Side-chain swaps in a minibinder against a Paracoccaceae cytochrome c

A histidine following a closely spaced pair of cysteines, the heme-attachment signature of c-type cytochromes, was the most distinctive residue of the site on the target, a cytochrome c from Paracoccaceae. All structures and outcomes described here were predicted by computation, and none was measured.

Target sequence: MKFAHALVIATTFGISPGLLAAQDYSAAVKARQGQFRIMALNLGVLGGMAKGEIAYDAEMAEMAAENLEMISELHEAPLWLEDSSNMDIEGTRALPSIWDENEDFLAKWAAFGEAAEQLEEIADDGQAGLGAAVGAVGKTCGACHDAHRQPSS

Starting minibinder, 76 residues: DDSEEDRERLAEALRERGLEEYADAALNADEDTVWDVFDDILEAMEEEGLSDDDIDLFAALFLSVFFENFPGYFII

Folding the sequences together gives this model.
Amino acid sequence: MKFAHALVIATTFGISPGLLAAQDYSAAVKARQGQFRIMALNLGVLGGMAKGEIAYDAEMAEMAAENLEMISELHEAPLWLEDSSNMDIEGTRALPSIWDENEDFLAKWAAFGEAAEQLEEIADDGQAGLGAAVGAVGKTCGACHDAHRQPSS
Amino acid sequence: DDSEEDRERLAEALRERGLEEYADAALNADEDTVWDVFDDILEAMEEEGLSDDDIDLFAALFLSVFFENFPGYFII
Repeated sequence: MKFAHALVIATTFGISPGLLAAQDYSAAVKARQGQFRIMALNLGVLGGMAKGEIAYDAEMAEMAAENLEMISELHEAPLWLEDSSNMDIEGTRALPSIWDENEDFLAKWAAFGEAAEQLEEIADDGQAGLGAAVGAVGKTCGACHDAHRQPSS
Repeated sequence: DDSEEDRERLAEALRERGLEEYADAALNADEDTVWDVFDDILEAMEEEGLSDDDIDLFAALFLSVFFENFPGYFII
């Protein structure tokens, strides 16, 4: 018998805009968090070279720094959909100020890009100066987090 | 444990550079204060006239301690 076949279709869809928006926001949140995981990995490689735990290698240092600079040039808007802050979605520390004070957010992202570009310019010139340049990039991370990331406590 | 040893190496590096007054701040830094503490220490090193090489070695050690202690720092 065969009732099951009749229903396969109906579906539906109609998907409500809220349901589609929720999936899009989850994907965008995961994507921006993945972007930050790539940034952290490359900073860790450079930091490890700076302190001597990873043997300095000019080509690897250059590639890690280029990755940071290239990430700074991504078009961020698709990753930062409105209504995806920690007030809207569990699992993110993004504050509403990213959107409410968007000029400040963009300025802090640009400061990261400037620091990453300077790091990229010197990364293959030897181990000297690498720690200070990575620290300058880290400072821009802190500036953005102070304004736009939910505090841990 | 490795985390405690890392922070103690950082505190000793500060003492060796004449910055022992910052050692407690470095030992007690958390995700929310760590870069302010880092900035304060670098500024103090510049005011003390430490060489670029000394500043670079400290920055490298600080970054090592930071990455060991705050592995989730970057995830927003």

Each mutant was made from, and compared with, the best design so far, called the baseline. Swaps always refer to binder residues. The first baseline was the starting design, which could not be placed reliably on the target.

L63Y and S64H in the binder's fourth helix, with Y73L in its C-terminal tail, were predicted to be damaging. Neither mutant nor baseline had a dependable binding mode, so no contact could explain the loss.

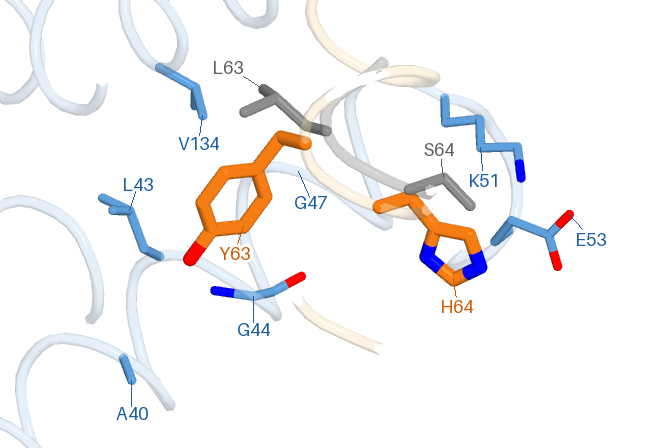
L63Y and S64H near target A40, L43, K51 and V134, with old side chains in gray, new ones in orange and target residues in blue. The close-ups each come from a single predicted structure, whose polar contacts are dashed; the text goes by what most predictions agree on, which may be fewer bonds.

With I75T, predicted affinity fell. The swap put a smaller, more polar side chain in the tail, but the binder's placement was uncertain both before and after.

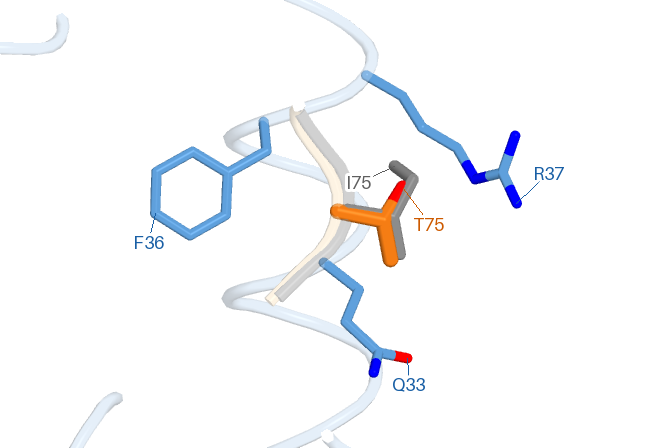
I75T beside target Q33, F36 and R37.

E31L, D39E and F67I together were predicted to be tolerated, with no real gain. They removed a loop charge, lengthened an acid in the third helix and replaced a ring in the fourth. The docking remained unresolved, and the baseline stood.

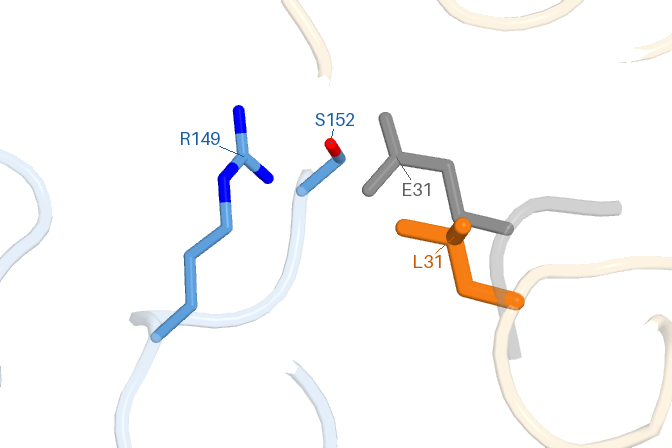
E31L near target R149 and S152, with the old binder laid onto the new pose.

Y73D was predicted to diminish binding. An aromatic tail residue became a short acid, though neither could be assigned trustworthy contacts.

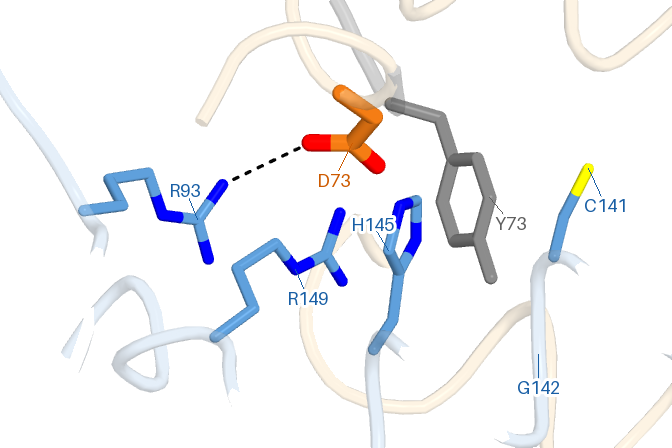
Y73D with target R93, C141, H145 and R149.

The modelled interface deteriorated with D56S, A59I and L63Y. The fourth helix lost an acid and gained bulk, but without a settled binding geometry the cause stayed unknown.

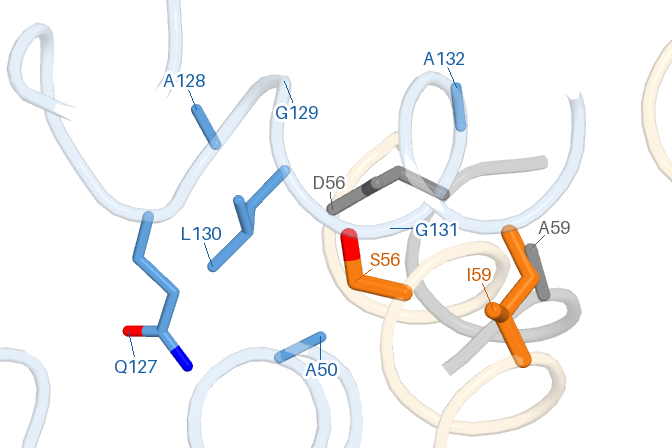
D56S and A59I beside target A50 and the stretch from Q127 to A132.

Combining D32Y, S64D and Y73F lowered predicted affinity. These swaps, in the loop before the third helix, the fourth helix and the tail respectively, again left no reliable complex to interpret.

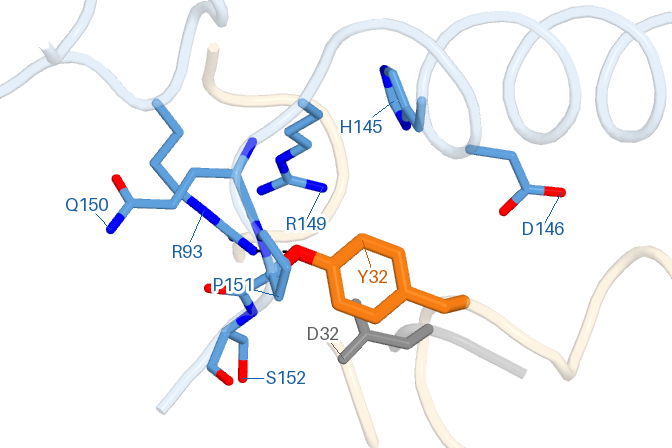
D32Y near target R93, H145, R149 and S152.

A13L, in the first helix, was predicted to boost binding greatly, and it became the baseline. The binder now took up a well-defined position, yet L13 made no persistent contact with the target. The effect was therefore probably indirect, perhaps because the larger hydrophobic side chain filled space between the binder's helices and steadied its binding face.

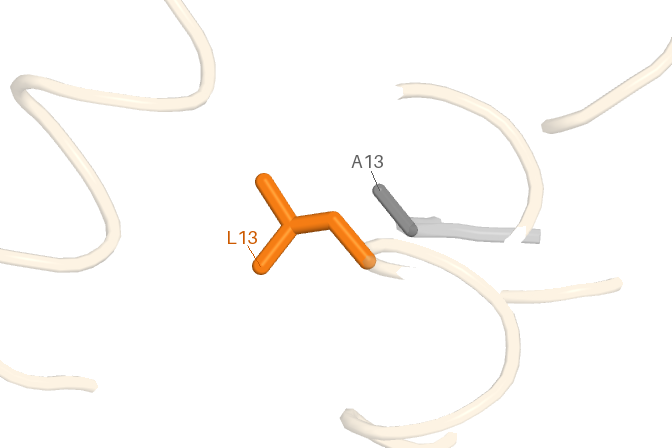
A13L in the binder, with no target residue near enough to be drawn.

D56F, in the fourth helix, was predicted to be severely damaging. In the baseline, binder D56 hydrogen-bonded to the backbone of target G129 and A132 and lay against G129 and G131, where a target helix began. Aspartate suits such a place because a helix's first turn exposes backbone NH groups. A phenyl ring cannot replace those bonds, which plausibly explained why the mutant lost its defined placement.

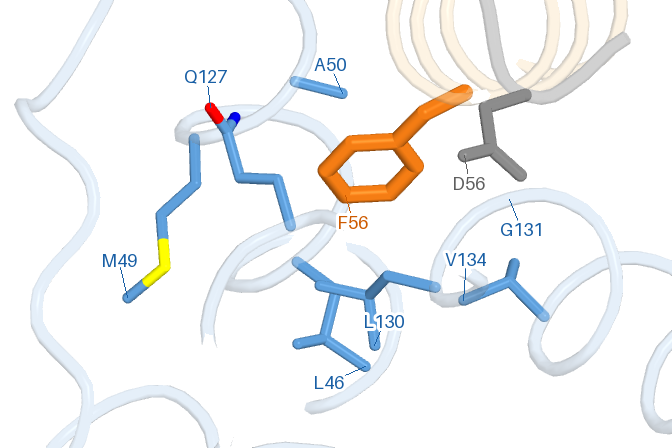
D56F among target M49, A50, L130, G131 and V134.

Predicted affinity fell steeply with D6K, L57V and I75V. Binder D6, in the first helix, had formed a salt bridge with target K51, although it also lay near the like-charged target E53. Binder L57, in the fourth helix, had rested on the same lysine, and binder I75 on target Q33, F36 and R37. The mutant could not be docked with confidence. Reversing the charge beside K51 was a plausible cause, but no swap was tested alone.

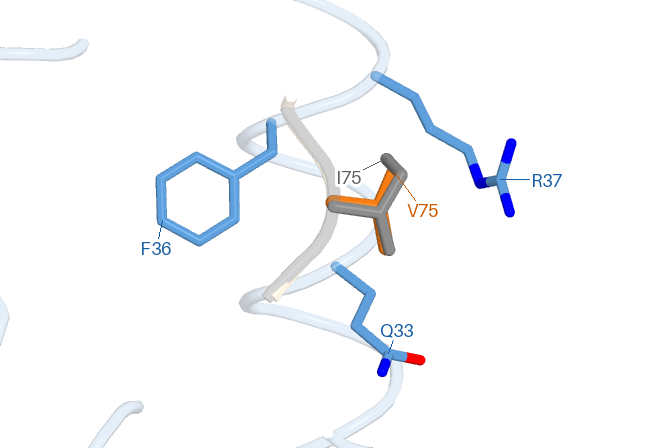
I75V next to target Q33, F36 and R37.

The tail swap F74P was predicted to be advantageous and was carried forward with A13L. Binder F74 had touched target A40, L43 and C141, whereas proline reached only A40, so added contact did not explain the gain. Proline restricts the backbone and may have held the tail in a shape suited to the site.

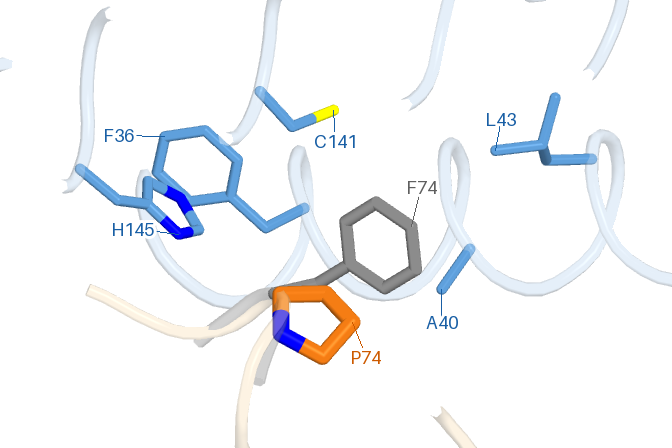
F74P with target F36, A40, L43, C141 and H145.

D2E left the modelled interface essentially unchanged and was not kept. Either acid, at the start of the binder's first helix, lay against target E53, so the longer side chain preserved the same pairing of like charges.

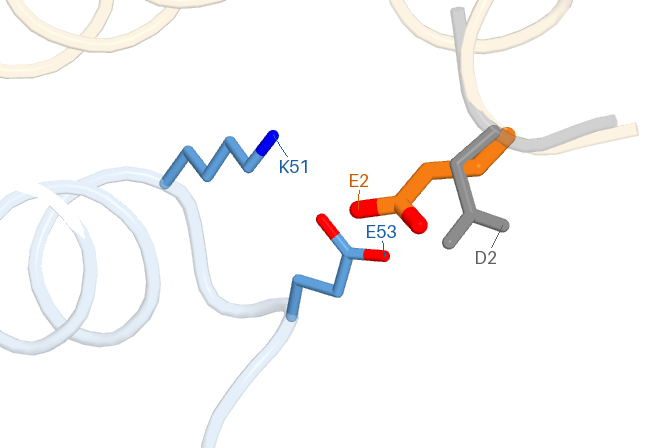
D2E near target K51 and E53.

With D56V, the modelled interface deteriorated sharply. The hydrogen bonds from binder D56 to the backbone of target G129 and A132 gave way to an uncertain binding mode. Valine is close to aspartate in size, so this result and D56F together suggested that the position needed a hydrogen-bond acceptor, and that compactness alone was insufficient.

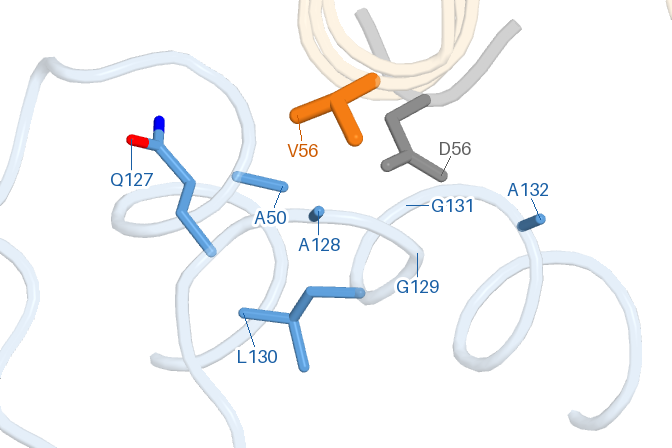
D56V beside target A50, G129, G131 and A132.

E31R was predicted to diminish binding greatly. From its loop, binder E31 had formed salt bridges with target R93 and R149 and a hydrogen bond with target S152. Arginine still bonded to S152 and also leaned against it, but set a positive charge beside both target arginines. Exchanging attraction for repulsion most likely accounted for the loss.

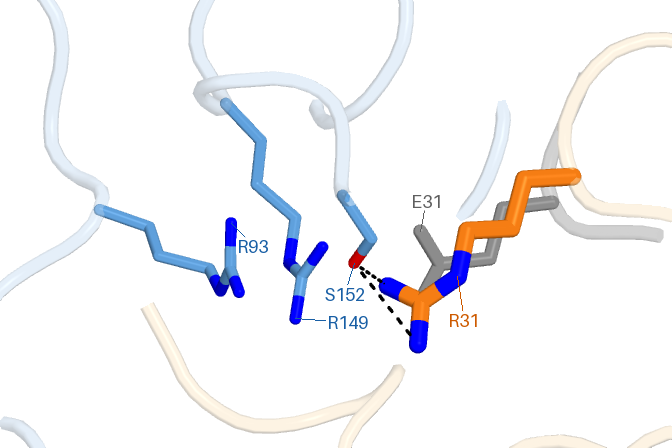
E31R with target R93, R149 and S152.

The mutant carrying F38W, S64H and Y73V showed a large fall in predicted affinity. Binder F38, in the third helix, had lain against target G135 and K139, and binder S64 had hydrogen-bonded to target K51. Binder Y73 had rested on target H145 while its backbone bonded to H145 and R149. No credible placement survived, and with separate patches altered at once, the loss could not be assigned to one swap.

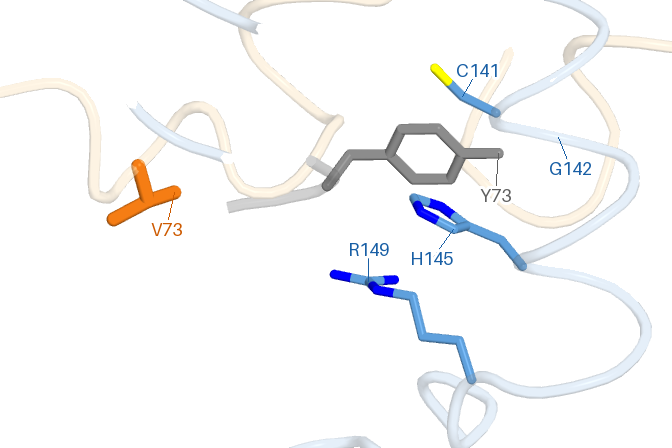
Y73V near target C141, G142, H145 and R149, with the mutant laid onto the earlier design's pose.

Y73F alone was predicted to be highly damaging. The ring still met target H145 and the binder backbone still bonded to target R149, but the backbone hydrogen bond to H145 disappeared. Since the swap removed only a hydroxyl, that group may have helped to position the tail. The earlier mutants with leucine, aspartate, phenylalanine or valine here were consistent with a preference for tyrosine, although most carried other swaps too.

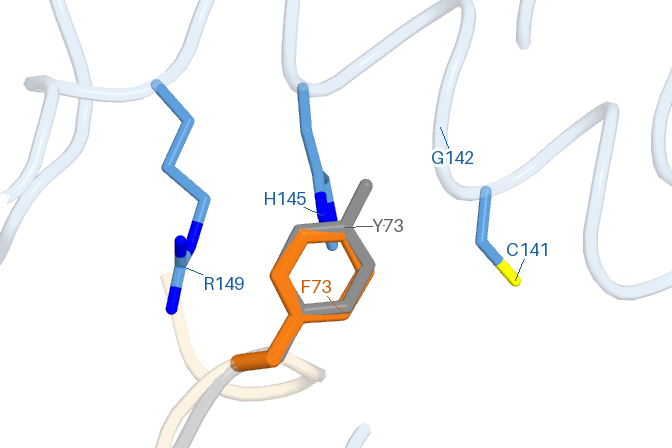
Y73F beside target C141, G142, H145 and R149.

D2H, D56M and I76Q together made the modelled interface deteriorate markedly. Binder D2 had lain near target E53, and binder D56 had bonded to the start of the target helix. The binder's terminal I76 had nestled among target F36, W80, A94, H145 and R149, its backbone hydrogen-bonding to target T92, R93 and A94. The mutant had no dependable position. Given the single swaps at D56, losing that aspartate may have been enough, though a polar glutamine in the largely hydrophobic pocket could have contributed.

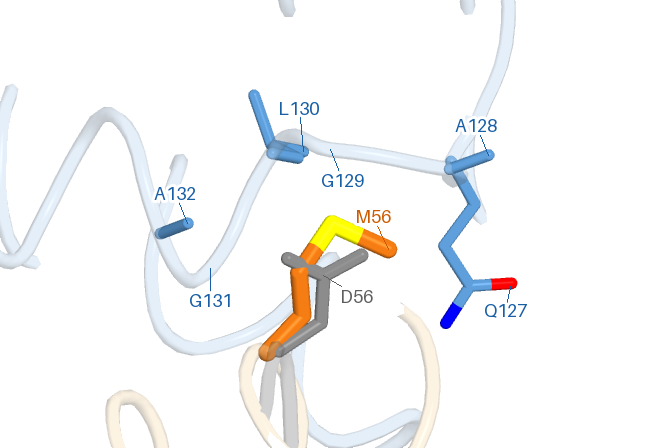
D56M by target Q127 to A132, with the mutant laid onto the earlier design's pose.

With F38Y, F70N and I75V, predicted affinity rose, and all three swaps were kept. Binder Y38 retained contact with target K139 but no longer met G135. Binder position 70, in a loop, had no lasting target contact as either residue. Binder V75 still touched target Q33 and R37 and kept its backbone bond to R149, but lost F36, while binder I76 lost target W80. These contacts did not explain the gain. Replacing a possibly exposed phenylalanine with asparagine might have helped, but no swap was isolated. The result did show that valine at position 75 was acceptable in this setting.

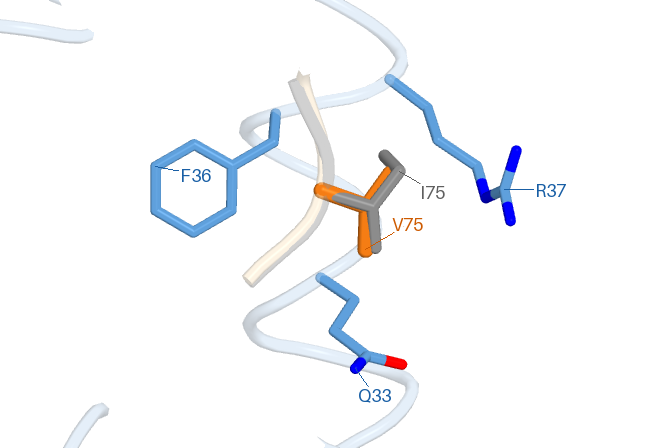
I75V with target Q33, F36 and R37.

This mutant was the best design overall. It carried A13L, F38Y, F70N, F74P and I75V, and its confidently modelled interface was greatly improved over the start.

Final sequence: DDSEEDRERLAELLRERGLEEYADAALNADEDTVWDVYDDILEAMEEEGLSDDDIDLFAALFLSVFFENNPGYPVI

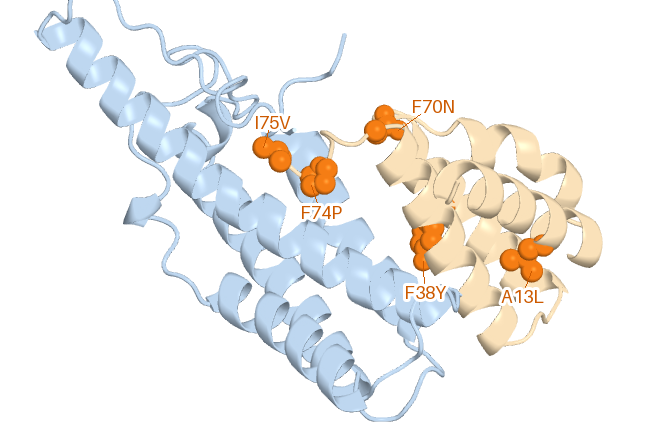
The whole final complex, with the target in pale blue, the binder in pale orange and side chains that differ from the start as orange spheres.

Against this target, the predictions most clearly favored three interface residues on the binder: aspartate at 56 to accept hydrogen bonds from the backbone of target G129 and A132, an acid at 31 to pair with target R93 and R149, and tyrosine at 73 against target H145. They also favored proline over phenylalanine at binder position 74 and, without any steady target contact, leucine over alanine at 13. Both hinted that the binder's own shape mattered alongside its contacts.

Other features of the favored model were less directly tested. Aliphatic side chains at binder positions 75 and 76 covered the patch around target Q33, F36, R37 and A94, while the tail's backbone bonded to target R149 and T92 to A94. Binder D6, L57 and S64 offered target K51 an acid, a nonpolar surface and a hydrogen bond, and binder W35, Y38 and D39 met target K139 with aromatic rings and an acid. The predictions argued against hydrophobic residues at binder position 56, a positive charge at 31, and even the removal of the tyrosine hydroxyl at 73.